Substitutions in an antibody Fv modelled against a HutD-family protein

The Fv covers an exposed, acidic loop and a neighbouring, largely hydrophobic patch of strands on a HutD-family protein from Sphingomonadaceae. All structures and binding effects here are computed, and however believable they look, none has been measured.

Target (possibly one domain of the protein): MSVTQIIRAGDCPEVAWKNGGGTTREIAVFPPGASMDDFLWRLSMARVERAGAFSTFAGIDRVLAVLDGVLHLSGPALDVRLGGASAPYAFDGSAAVTGEPVDGPVLDLNAMGRRGACHIVMQRLRAGDVAPSRGAGFLVALEAQQLGNSMLERWDCARMDGPLHVMGPSILVQFVQGV

Starting Fv: VH: QVQLPESGPRLVKPSETLSLTCSVSGESIISEDLIITWIRQHPGKGLEWIGNIFGNLYSVYSPSLKTRLTISIDTSKNQFYLRLNSATAADTAVYYCARMSVGENTSGGYYRLMTVWGQGTTVTVSS VL: DIVMTQSPLSLPVTPGEPASISCRSSQSLLDSDGNTRLDWYLQKPGQSPQLLIYLVSNRLSGVPDRFSGSGSGTYFTLKISRVEAEDVGVYYCMQNRLFQYTFGQGTKVEIK

Here is the predicted structure of the unmutated complex.
């Protein structure tokens, strides 16, 4: 079996941000029990409801994809608008970044990796694609879709343990040691 | 009980590679959640963390050693390896491996503890 | 990196008397998840280190209740209420909030 775990989005607790501008759901963290200070990698979804500064993370690379809505990311070193069709966007976790939802709340997918321990691959896939298996890999369903003998609902994630034939629009996330 | 004996040459010449093995016995834990930590102790000095390996995929190294240090695993042999290139007399130490355990405290938080240690192996770097 | 400083470095004690060891960190050990990541180890003569106390004040199973830990932020204390001969050795505090994990210099406890 090419999947070791199904992670239902509805089963992930939402944690409000201190500034009140949104919430975060932790999908997975490594190693188990790691804090925001010593994780090697982390996958999360965030609901952004108001403009606000993103938390900064020294020594961490980030890749962000918008799942729903349009998010304006701005700061001294960047100014981009990201929607559901945009390529995943990579940036330094220490960067000063403000996120502003454009025309309603935004749901985004965040992958974070400790520089020097791993690097992040994030890419959008379509039905018919084969998702390769490298490092710690996840498939995030953008629509309800079959996965082997299981059904993923929208935003559900599968922890991969081998290549997968993708049955609907999805995002592949991989945390890979070295290159 | 889990045991973590370290082994390897006790004498290493300068500029050569210091190579050590940590063998896991007692209970076989071959999984991505196994965490092995390497610690060293210079003669008459305190303890120095030098690196971790997390499962069979990820390693983290002390910044002072990262350019010379490799920590790896052979899951078929239940063994972990430490290799320190370009050894100098300053690398003379007792080297320990330890298993890092993860648990949940009564507050709902998590902790990572070195509860199982090997007996240590002394390595001397000398011509 | 986080520097850990212990005091005293040498602690001669009389059996049956209390002992106290302090540990100070160069940064707060309170992590973003609300845990204070300070542990205490004992290395008895000729032995590998052994964990005594984790997350400031939690005794590992099998550690006698004469050992207690306390502190917060950047200042921590290990106390032995009545020292026994088997308690001799070098005591280390360690932080595991941030990589690189760091130990204090050690406090050598020995019988007078």
């Amino acid at each position: 079996m090419s999947v070791t775990q199904i992670i239902r989005a509805g089963d992930c607790p939402e944690v409000a941000w201190k500034n009140g501008g949104g919430t975060t759901r932790e999908i997975a963290v490594f190693p188990p029990g790691a804090s925001m200070d010593d994780f090697l990698w982390r996958l999360s979804m965030a609901r952004v409801e108001r403009a606000g500064a993103f938390s900064t993370f020294a020594g961490i690379d980030r890749v962000l994809a918008v799942l729903d809505g349009v998010l304006h990311l701005s700061g001294p070193a960047l100014d981009v608008r990201l929607g559901g069709a945009s390529a995943p966007y990579a940036f330094d976790g220490s960067a000063a970044v403000t996120g502003e939802p454009v025309d309603g709340p935004v749901l985004d997918l965040n992958a974070m990796g400790r520089r020097g321990a791993c690097h992040i691959v994030m890419q959008r896939l379509r039905a018919g694609d084969v998702a390769p298996s490298r490092g710690a890999g996840f498939l995030v369903a953008l629509e309800a879709q079959q996965l082997g003998n299981s059904m993923l609902e929208r935003w559900d994630c599968a922890r991969m343990d081998g290549p997968l034939h993708v049955m609907g629009p999805s995002i592949l996330v991989q945390f890979v040691q070295g290159v | 009980q889990v045991q973590l004996p370290e082994s390897g040459p006790r004498l290493v010449k300068p500029s050569e590679t210091l190579s050590l093995t940590c063998s896991v016995s007692g209970e076989s834990i071959i999984s991505e959640d196994l965490i092995i930590t390497w610690i060293r102790q210079h003669p008459g000095k305190g303890l120095e963390w030098i690196g971790n390996i997390f499962g069979n995929l990820y390693s983290v190294y002390s910044p002072s050693l990262k350019t010379r240090l490799t920590i790896s695993i052979d899951t078929s042999k239940n063994q972990f390896y430490l290799r320190l290139n370009s050894a100098t007399a300053a690398d003379t130490a007792v080297y320990y491996c330890a298993r890092m355990s993860v648990g949940e405290n009564t507050s709902g938080g998590y902790y990572r503890l070195m509860t199982v240690w090997g007996q240590g192996t002394t390595v001397t770097v000398s011509s | 990196d986080i520097v850990m400083t212990q005091s005293p470095l040498s602690l001669p004690v009389t059996p049956g008397e209390p002992a106290s060891i302090s540990c100070r960190s160069s940064q707060s050990l309170l992590d973003s998840d609300g845990n204070t990541r300070l542990d205490w180890y004992l290395q008895k003569p000729g032995q590998s280190p052994q964990l005594l106390i984790y997350l400031v004040s939690n005794r590992l199973s099998g550690v006698p209740d004469r050992f207690s830990g306390s502190g917060s932020g950047t200042y921590f204390t290990l106390k032995i209420s009545r020292v026994e001969a088997e308690d001799v050795g070098v005591y280390y505090c360690m932080q595991n909030r941030l990589f690189q994990y760091t130990f204090g210099q050690g406090t050598k406890v020995e019988i007078k």

Numbering runs sequentially along each chain. Binder residues carry VH or VL, and all others belong to the target. Each mutant is built on and compared with the reference, meaning the best design so far.

The first substitution is VH Asn56Gly, at a CDR-H2 position with no stable target contact. The mutant is far superior by the score and becomes the reference. The glycine makes no stable contact either, but VH Tyr110 now reaches Pro32 and VH Arg112 reaches Pro31. Glycine may allow a more comfortable turn in CDR-H2, though the contacts do not establish that.

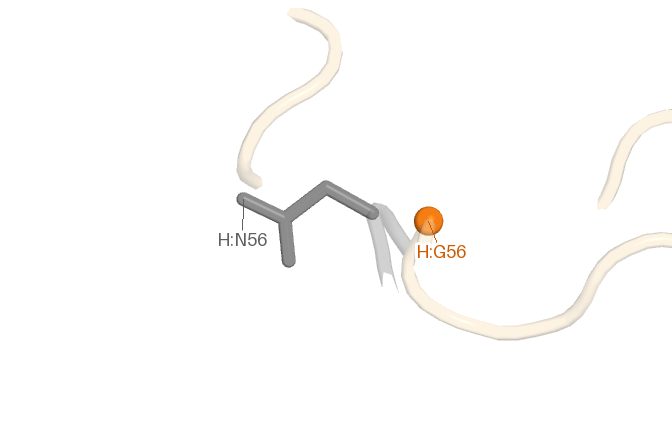
VH Asn56Gly has no target residue near enough to draw; close-ups show the old side chain in gray, the new in orange and target residues in blue. Only one of the repeated predictions is pictured each time, with dashes for its possible hydrogen bonds; the text follows the consensus of the predictions, so the two can differ.

VH Tyr58Leu replaces a CDR-H2 ring that lies against Phe30, Leu40, Trp41, Cys118 and Gln177 and hydrogen-bonds to the backbone of Ala136 and Phe175. By the score, this is far inferior. Leucine keeps most of the packing but loses Trp41 and the hydrogen bonds. In this background, the reach and hydroxyl of tyrosine seem to matter.

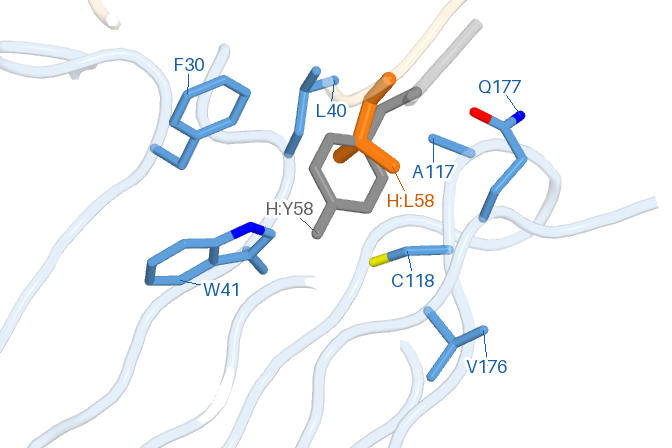
VH Tyr58Leu beside target Phe30, Leu40, Trp41, Cys118 and Gln177.

VH Tyr58Thr changes the same ring, together with VH Gly55Arg at a position that only grazes Phe30. The pair is far inferior by the score, and no reliable binding pose emerges. Threonine may be too short for the patch, or arginine may crowd the loop.

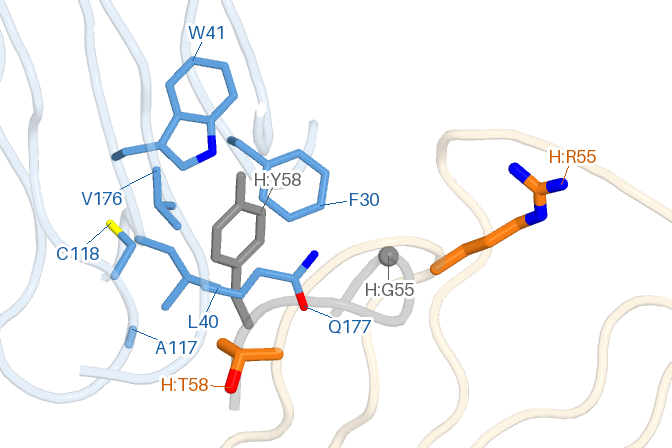
VH Tyr58Thr and VH Gly55Arg near target Phe30, Leu40, Trp41 and Gln177.

Next come VH Tyr110Met and VL Arg97Phe. The CDR-H3 tyrosine rests on Pro32 and Gly33, and the CDR-L3 arginine forms a salt bridge with Asp37. The score rates this mutant inferior. Methionine only brushes Gly33, while phenylalanine touches Asp37 without offering a countercharge. Either loss could be responsible.

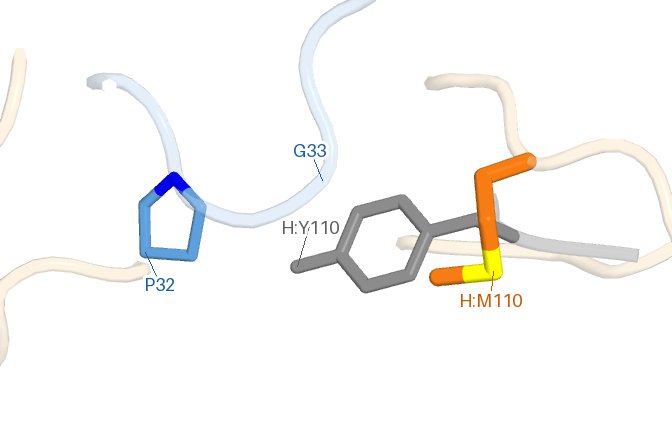
VH Tyr110Met beside target Pro32 and Gly33.

VL Asp31Glu alters a CDR-L1 contact with Ser35, and VL Phe99Tyr a CDR-L3 ring lying against Asp38, Leu40 and Arg114. Together they are far inferior by the score. The longer glutamate brings its negative charge near Asp37 and Asp38, and the tyrosine sits against Pro31 and Asp38, away from Leu40 and Arg114. Repulsion and displaced packing are both plausible causes.

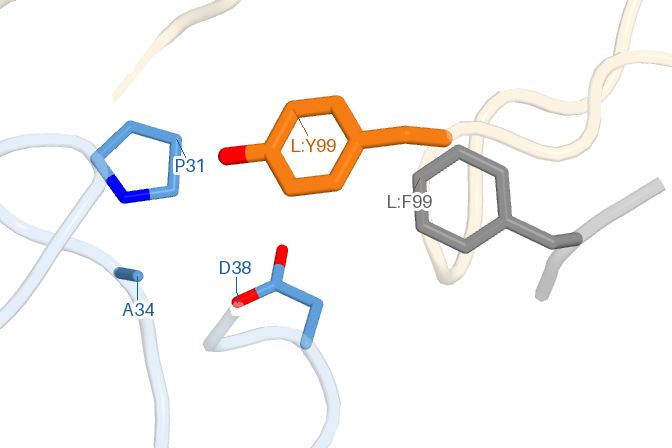
VL Phe99Tyr with target Pro31, Ala34 and Asp38, the old binder superposed on the new pose.

VL Arg97Lys, on its own, changes the salt-bridge partner of Asp37. The result is inferior by the score. Lysine still touches Asp37 but forms no bridge, and the CDR-H3 contacts with Pro31 and Pro32 gained earlier disappear. Positive charge alone seems insufficient in this pose, perhaps because arginine's longer, forked side chain meets the carboxylate better.

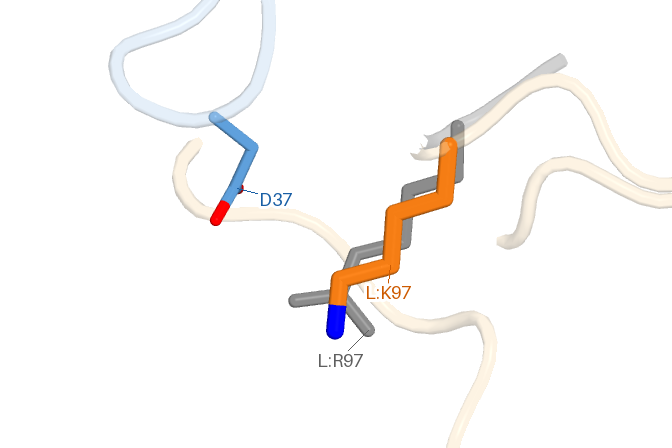
VL Arg97Lys beside target Asp37.

Another mutant combines VH Ser101Lys, VL Asp31Asn and VL Phe99Thr. The serine has no lasting target contact, the aspartate touches Ser35, and the phenylalanine meets Asp38, Leu40 and Arg114. It is superior by the score, so all three substitutions enter the reference. VL Asn31 hydrogen-bonds to Ser35 and touches Asp37, VL Thr99 keeps the ring's partners, and VH Lys101 stays off the target. VL Arg37 also gains a salt bridge with Asp38. Less negative charge facing an acidic loop is a reasonable explanation, but no single substitution can be credited.

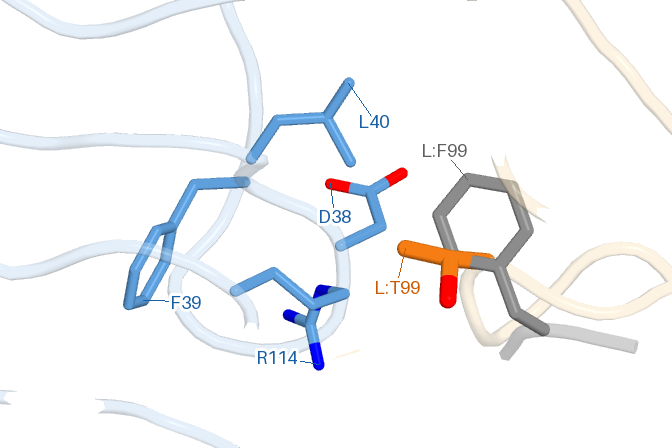
VL Phe99Thr among target Asp38, Phe39, Leu40 and Arg114.

VL Ser32Ile, VL Arg97Leu and VL Leu98Thr then go in together. The serine hydrogen-bonds with Met36 and Asp37, the arginine bridges to Asp37, and the leucine skims Asp37 and Asp38. This combination is far inferior by the score and cannot be placed confidently on the target. Putting greasy side chains where polar ones met the loop probably suits it poorly.

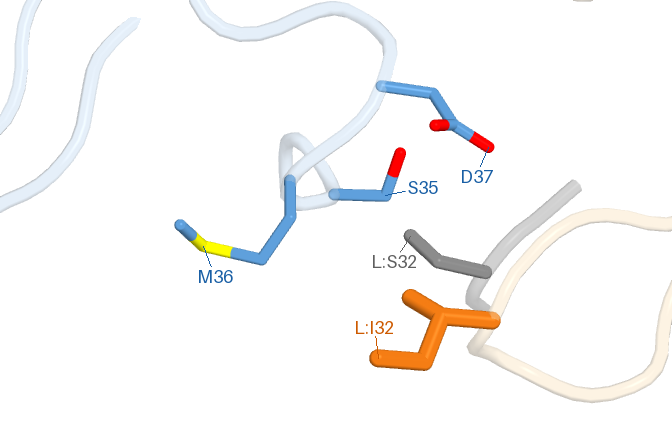
VL Ser32Ile with target Ser35, Met36 and Asp37, the mutant superposed on the reference pose.

On the other chain, VH Phe54Leu, VH Ser59Thr and VH Tyr110Trp are combined. The phenylalanine covers Phe30, Pro31 and Leu40, the serine grazes Gly116 and Ala117, and the tyrosine covers Pro32 and Gly33. By the score, the mutant is inferior. Each new residue keeps its predecessor's partners, so the contacts leave the drop unexplained.

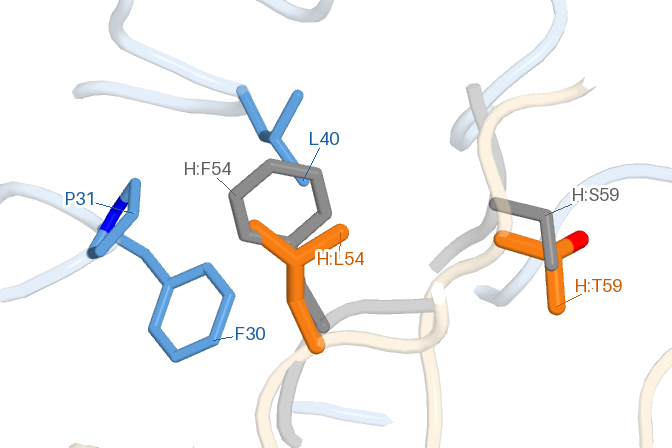
VH Phe54Leu and VH Ser59Thr near target Phe30, Pro31 and Leu40.

VH Leu57Gly changes a residue whose backbone hydrogen-bonds to Gln177, while VL Arg97Lys again replaces the arginine bridging to Asp37. The outcome is far inferior by the score, with no dependable pose. A third consecutive glycine may leave CDR-H2 too flexible, on top of any cost from the lysine.

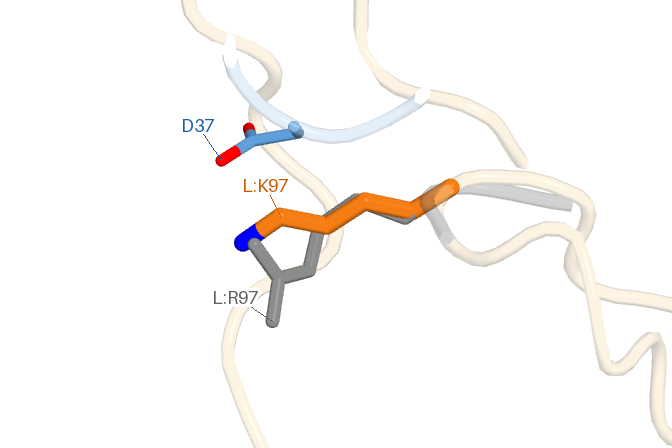
VL Arg97Lys with target Asp37, the mutant superposed on the reference pose.

VL Ser32Ala removes the hydroxyl from a residue that hydrogen-bonds to the Met36 backbone and, through its own backbone, to Asp37. The score is essentially unchanged, and the reference stays. Alanine keeps the Asp37 bond and loses the one to Met36, suggesting that the hydroxyl is dispensable.

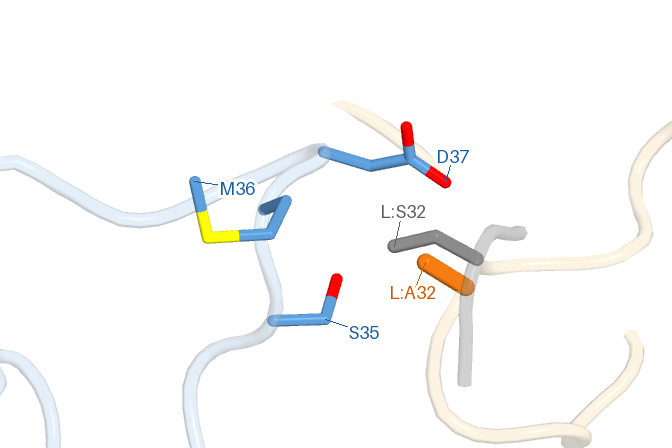
VL Ser32Ala beside target Ser35, Met36 and Asp37.

VH Phe54Tyr modifies the ring over Phe30, Pro31 and Leu40, and VL Asp33Asn an acid touching Ser35. This pair is superior by the score and is carried forward. Tyrosine keeps the same partners, and asparagine keeps Ser35 while adding a hydrogen bond to the Gly33 backbone. Nearby, VL Asn31 trades its Ser35 hydrogen bond for simple packing and leaves Asp37. An amide can donate a hydrogen bond where a carboxylate cannot, and it sheds another negative charge, although the tyrosine may also contribute.

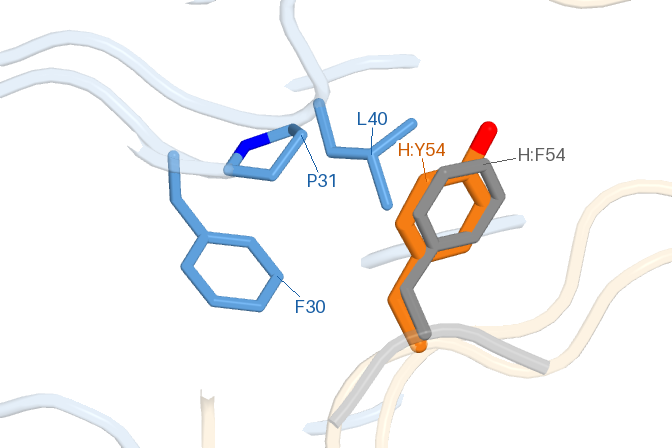
VH Phe54Tyr beside target Phe30, Pro31 and Leu40.

VH Tyr58Leu returns with VH Gly103Pro. The glycine has no stable target contact, while the tyrosine now also packs against Ala117 and Phe175 and hydrogen-bonds to Trp41. The mutant is about level by the score and is not kept. Leucine again retains Phe30, Leu40, Cys118 and Gln177 without the hydrogen bonds, and proline stays clear of the target. VH Glu32 gains contact with Pro32, and VH Arg112 exchanges its Asp38 salt bridge for a hydrogen bond to the Pro32 backbone. These shifts, or the substitutions adopted since, may cushion the loss of tyrosine.

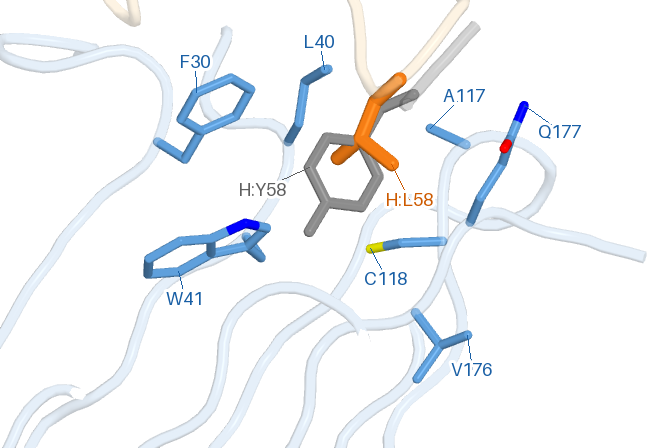
VH Tyr58Leu among target Phe30, Leu40, Trp41, Ala117 and Gln177.

The following mutant carries VH Asp33Tyr, VH Leu57Ala and VL Arg97Lys. The CDR-H1 aspartate grazes Pro32, the leucine backbone bonds to Gln177, and the arginine now touches Asp37 without a salt bridge. By the score, little changes, and the reference stands. Tyrosine settles against Pro32, alanine only brushes Gln177, and lysine keeps Asp37. With no bridge left to lose, lysine may cost less here.

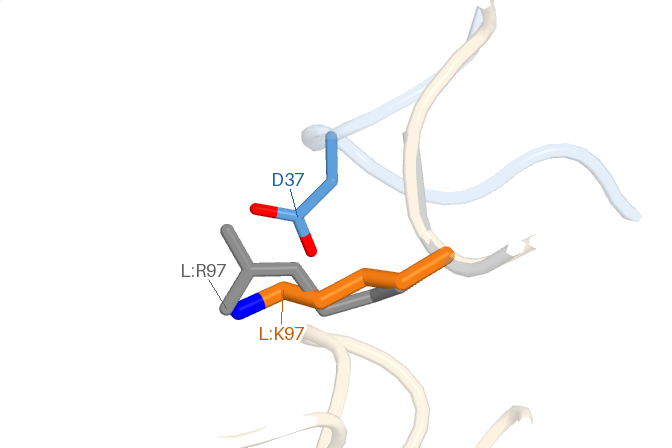
VL Arg97Lys next to target Asp37.

VH Tyr58Leu, at the ring on the strand patch, is now paired with VH Val102Ile, at a CDR-H3 residue touching Pro32. The score again finds it comparable to the reference, which is retained. Leucine keeps the same reduced packing, isoleucine moves to Pro31, and VH Glu32 picks up Pro32. The tie with a different partner suggests that this background depends less on VH Tyr58, though both partners could be compensating.

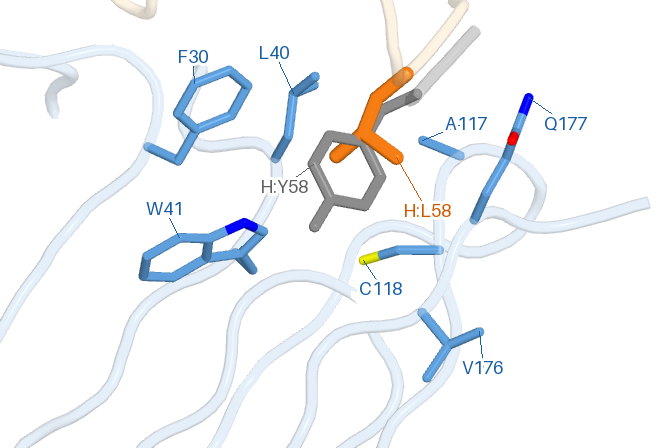
VH Tyr58Leu against target Phe30, Leu40, Trp41, Cys118 and Gln177.

VH Tyr110Leu, VL Leu98Val and VL Thr99Lys alter, respectively, packing on Pro32 and Gly33, a glancing contact with Asp37 and Asp38, and packing on Asp38 and Arg114. This mutant is far inferior by the score. The leucine and valine keep the old partners, but lysine leaves Asp38 and puts its positive charge beside Arg114. VH Tyr58 also loses Trp41 and Cys118. Charge repulsion is a likely contributor, although it is not isolated.

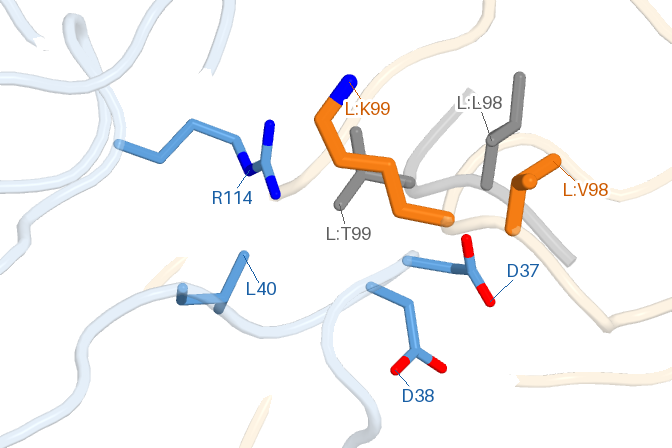
VL Thr99Lys and VL Leu98Val near target Asp37, Asp38, Leu40 and Arg114.

VL Asn96Ser changes a residue that scarcely reaches Asp38, and VL Arg97Lys the side chain resting on Asp37. The two are on a par with the reference by the score and are not adopted. Both keep the same contacts, consistent with lysine being tolerated once the salt bridge is absent.

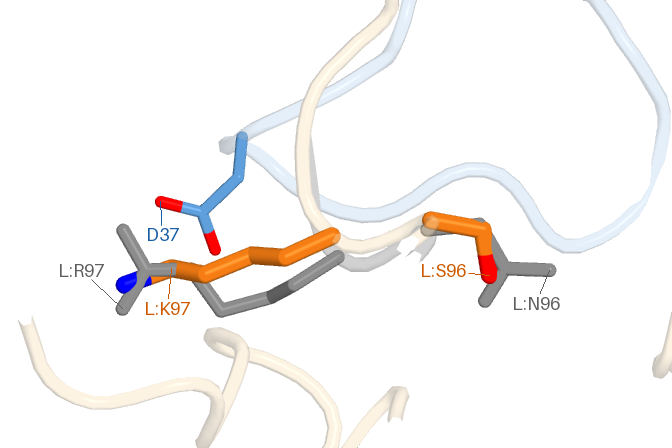
VL Arg97Lys and VL Asn96Ser near target Asp37.

The best design overall carries VH Phe54Tyr, VH Asn56Gly, VH Ser101Lys, VL Asp31Asn, VL Asp33Asn and VL Phe99Thr. It is far superior to the start by the score, and its interface is predicted with confidence.

Final Fv: VH: QVQLPESGPRLVKPSETLSLTCSVSGESIISEDLIITWIRQHPGKGLEWIGNIYGGLYSVYSPSLKTRLTISIDTSKNQFYLRLNSATAADTAVYYCARMKVGENTSGGYYRLMTVWGQGTTVTVSS VL: DIVMTQSPLSLPVTPGEPASISCRSSQSLLNSNGNTRLDWYLQKPGQSPQLLIYLVSNRLSGVPDRFSGSGSGTYFTLKISRVEAEDVGVYYCMQNRLTQYTFGQGTKVEIK

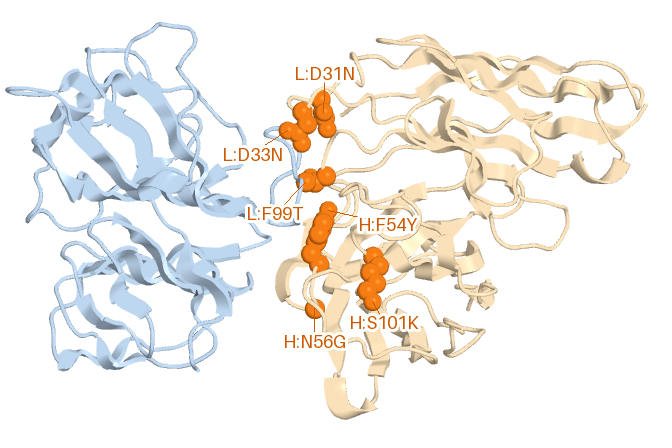
The final complex, with the target pale blue, the binder pale orange and side chains that differ from the start as orange spheres.

On the strand patch around Phe30, Leu40 and Trp41, the predictions favor aromatic rings at VH 54 and VH 58, with glycine between them at VH 56. Tyrosine at VH 58 supplies both packing and hydrogen bonds, although leucine passes in later combinations. Tyrosine is also the safest choice at VH 110, over Pro32 and Gly33, since every mutant replacing it does worse, always alongside other substitutions.

Along the acidic loop, they favor neutral amides at VL 31 and VL 33, a small residue at VL 32, and a basic one at VL 97, preferably arginine where it can bridge to Asp37. VH Arg112 supplies a countercharge to Asp38, and a small neutral threonine suits VL 99, between Asp38 and Arg114. Judging from combined substitutions, the things to avoid are extra negative charge near Asp37 and Asp38, bulky hydrophobic replacements for the loop's polar partners, lysine beside Arg114, and arginine at VH 55 or glycine at VH 57.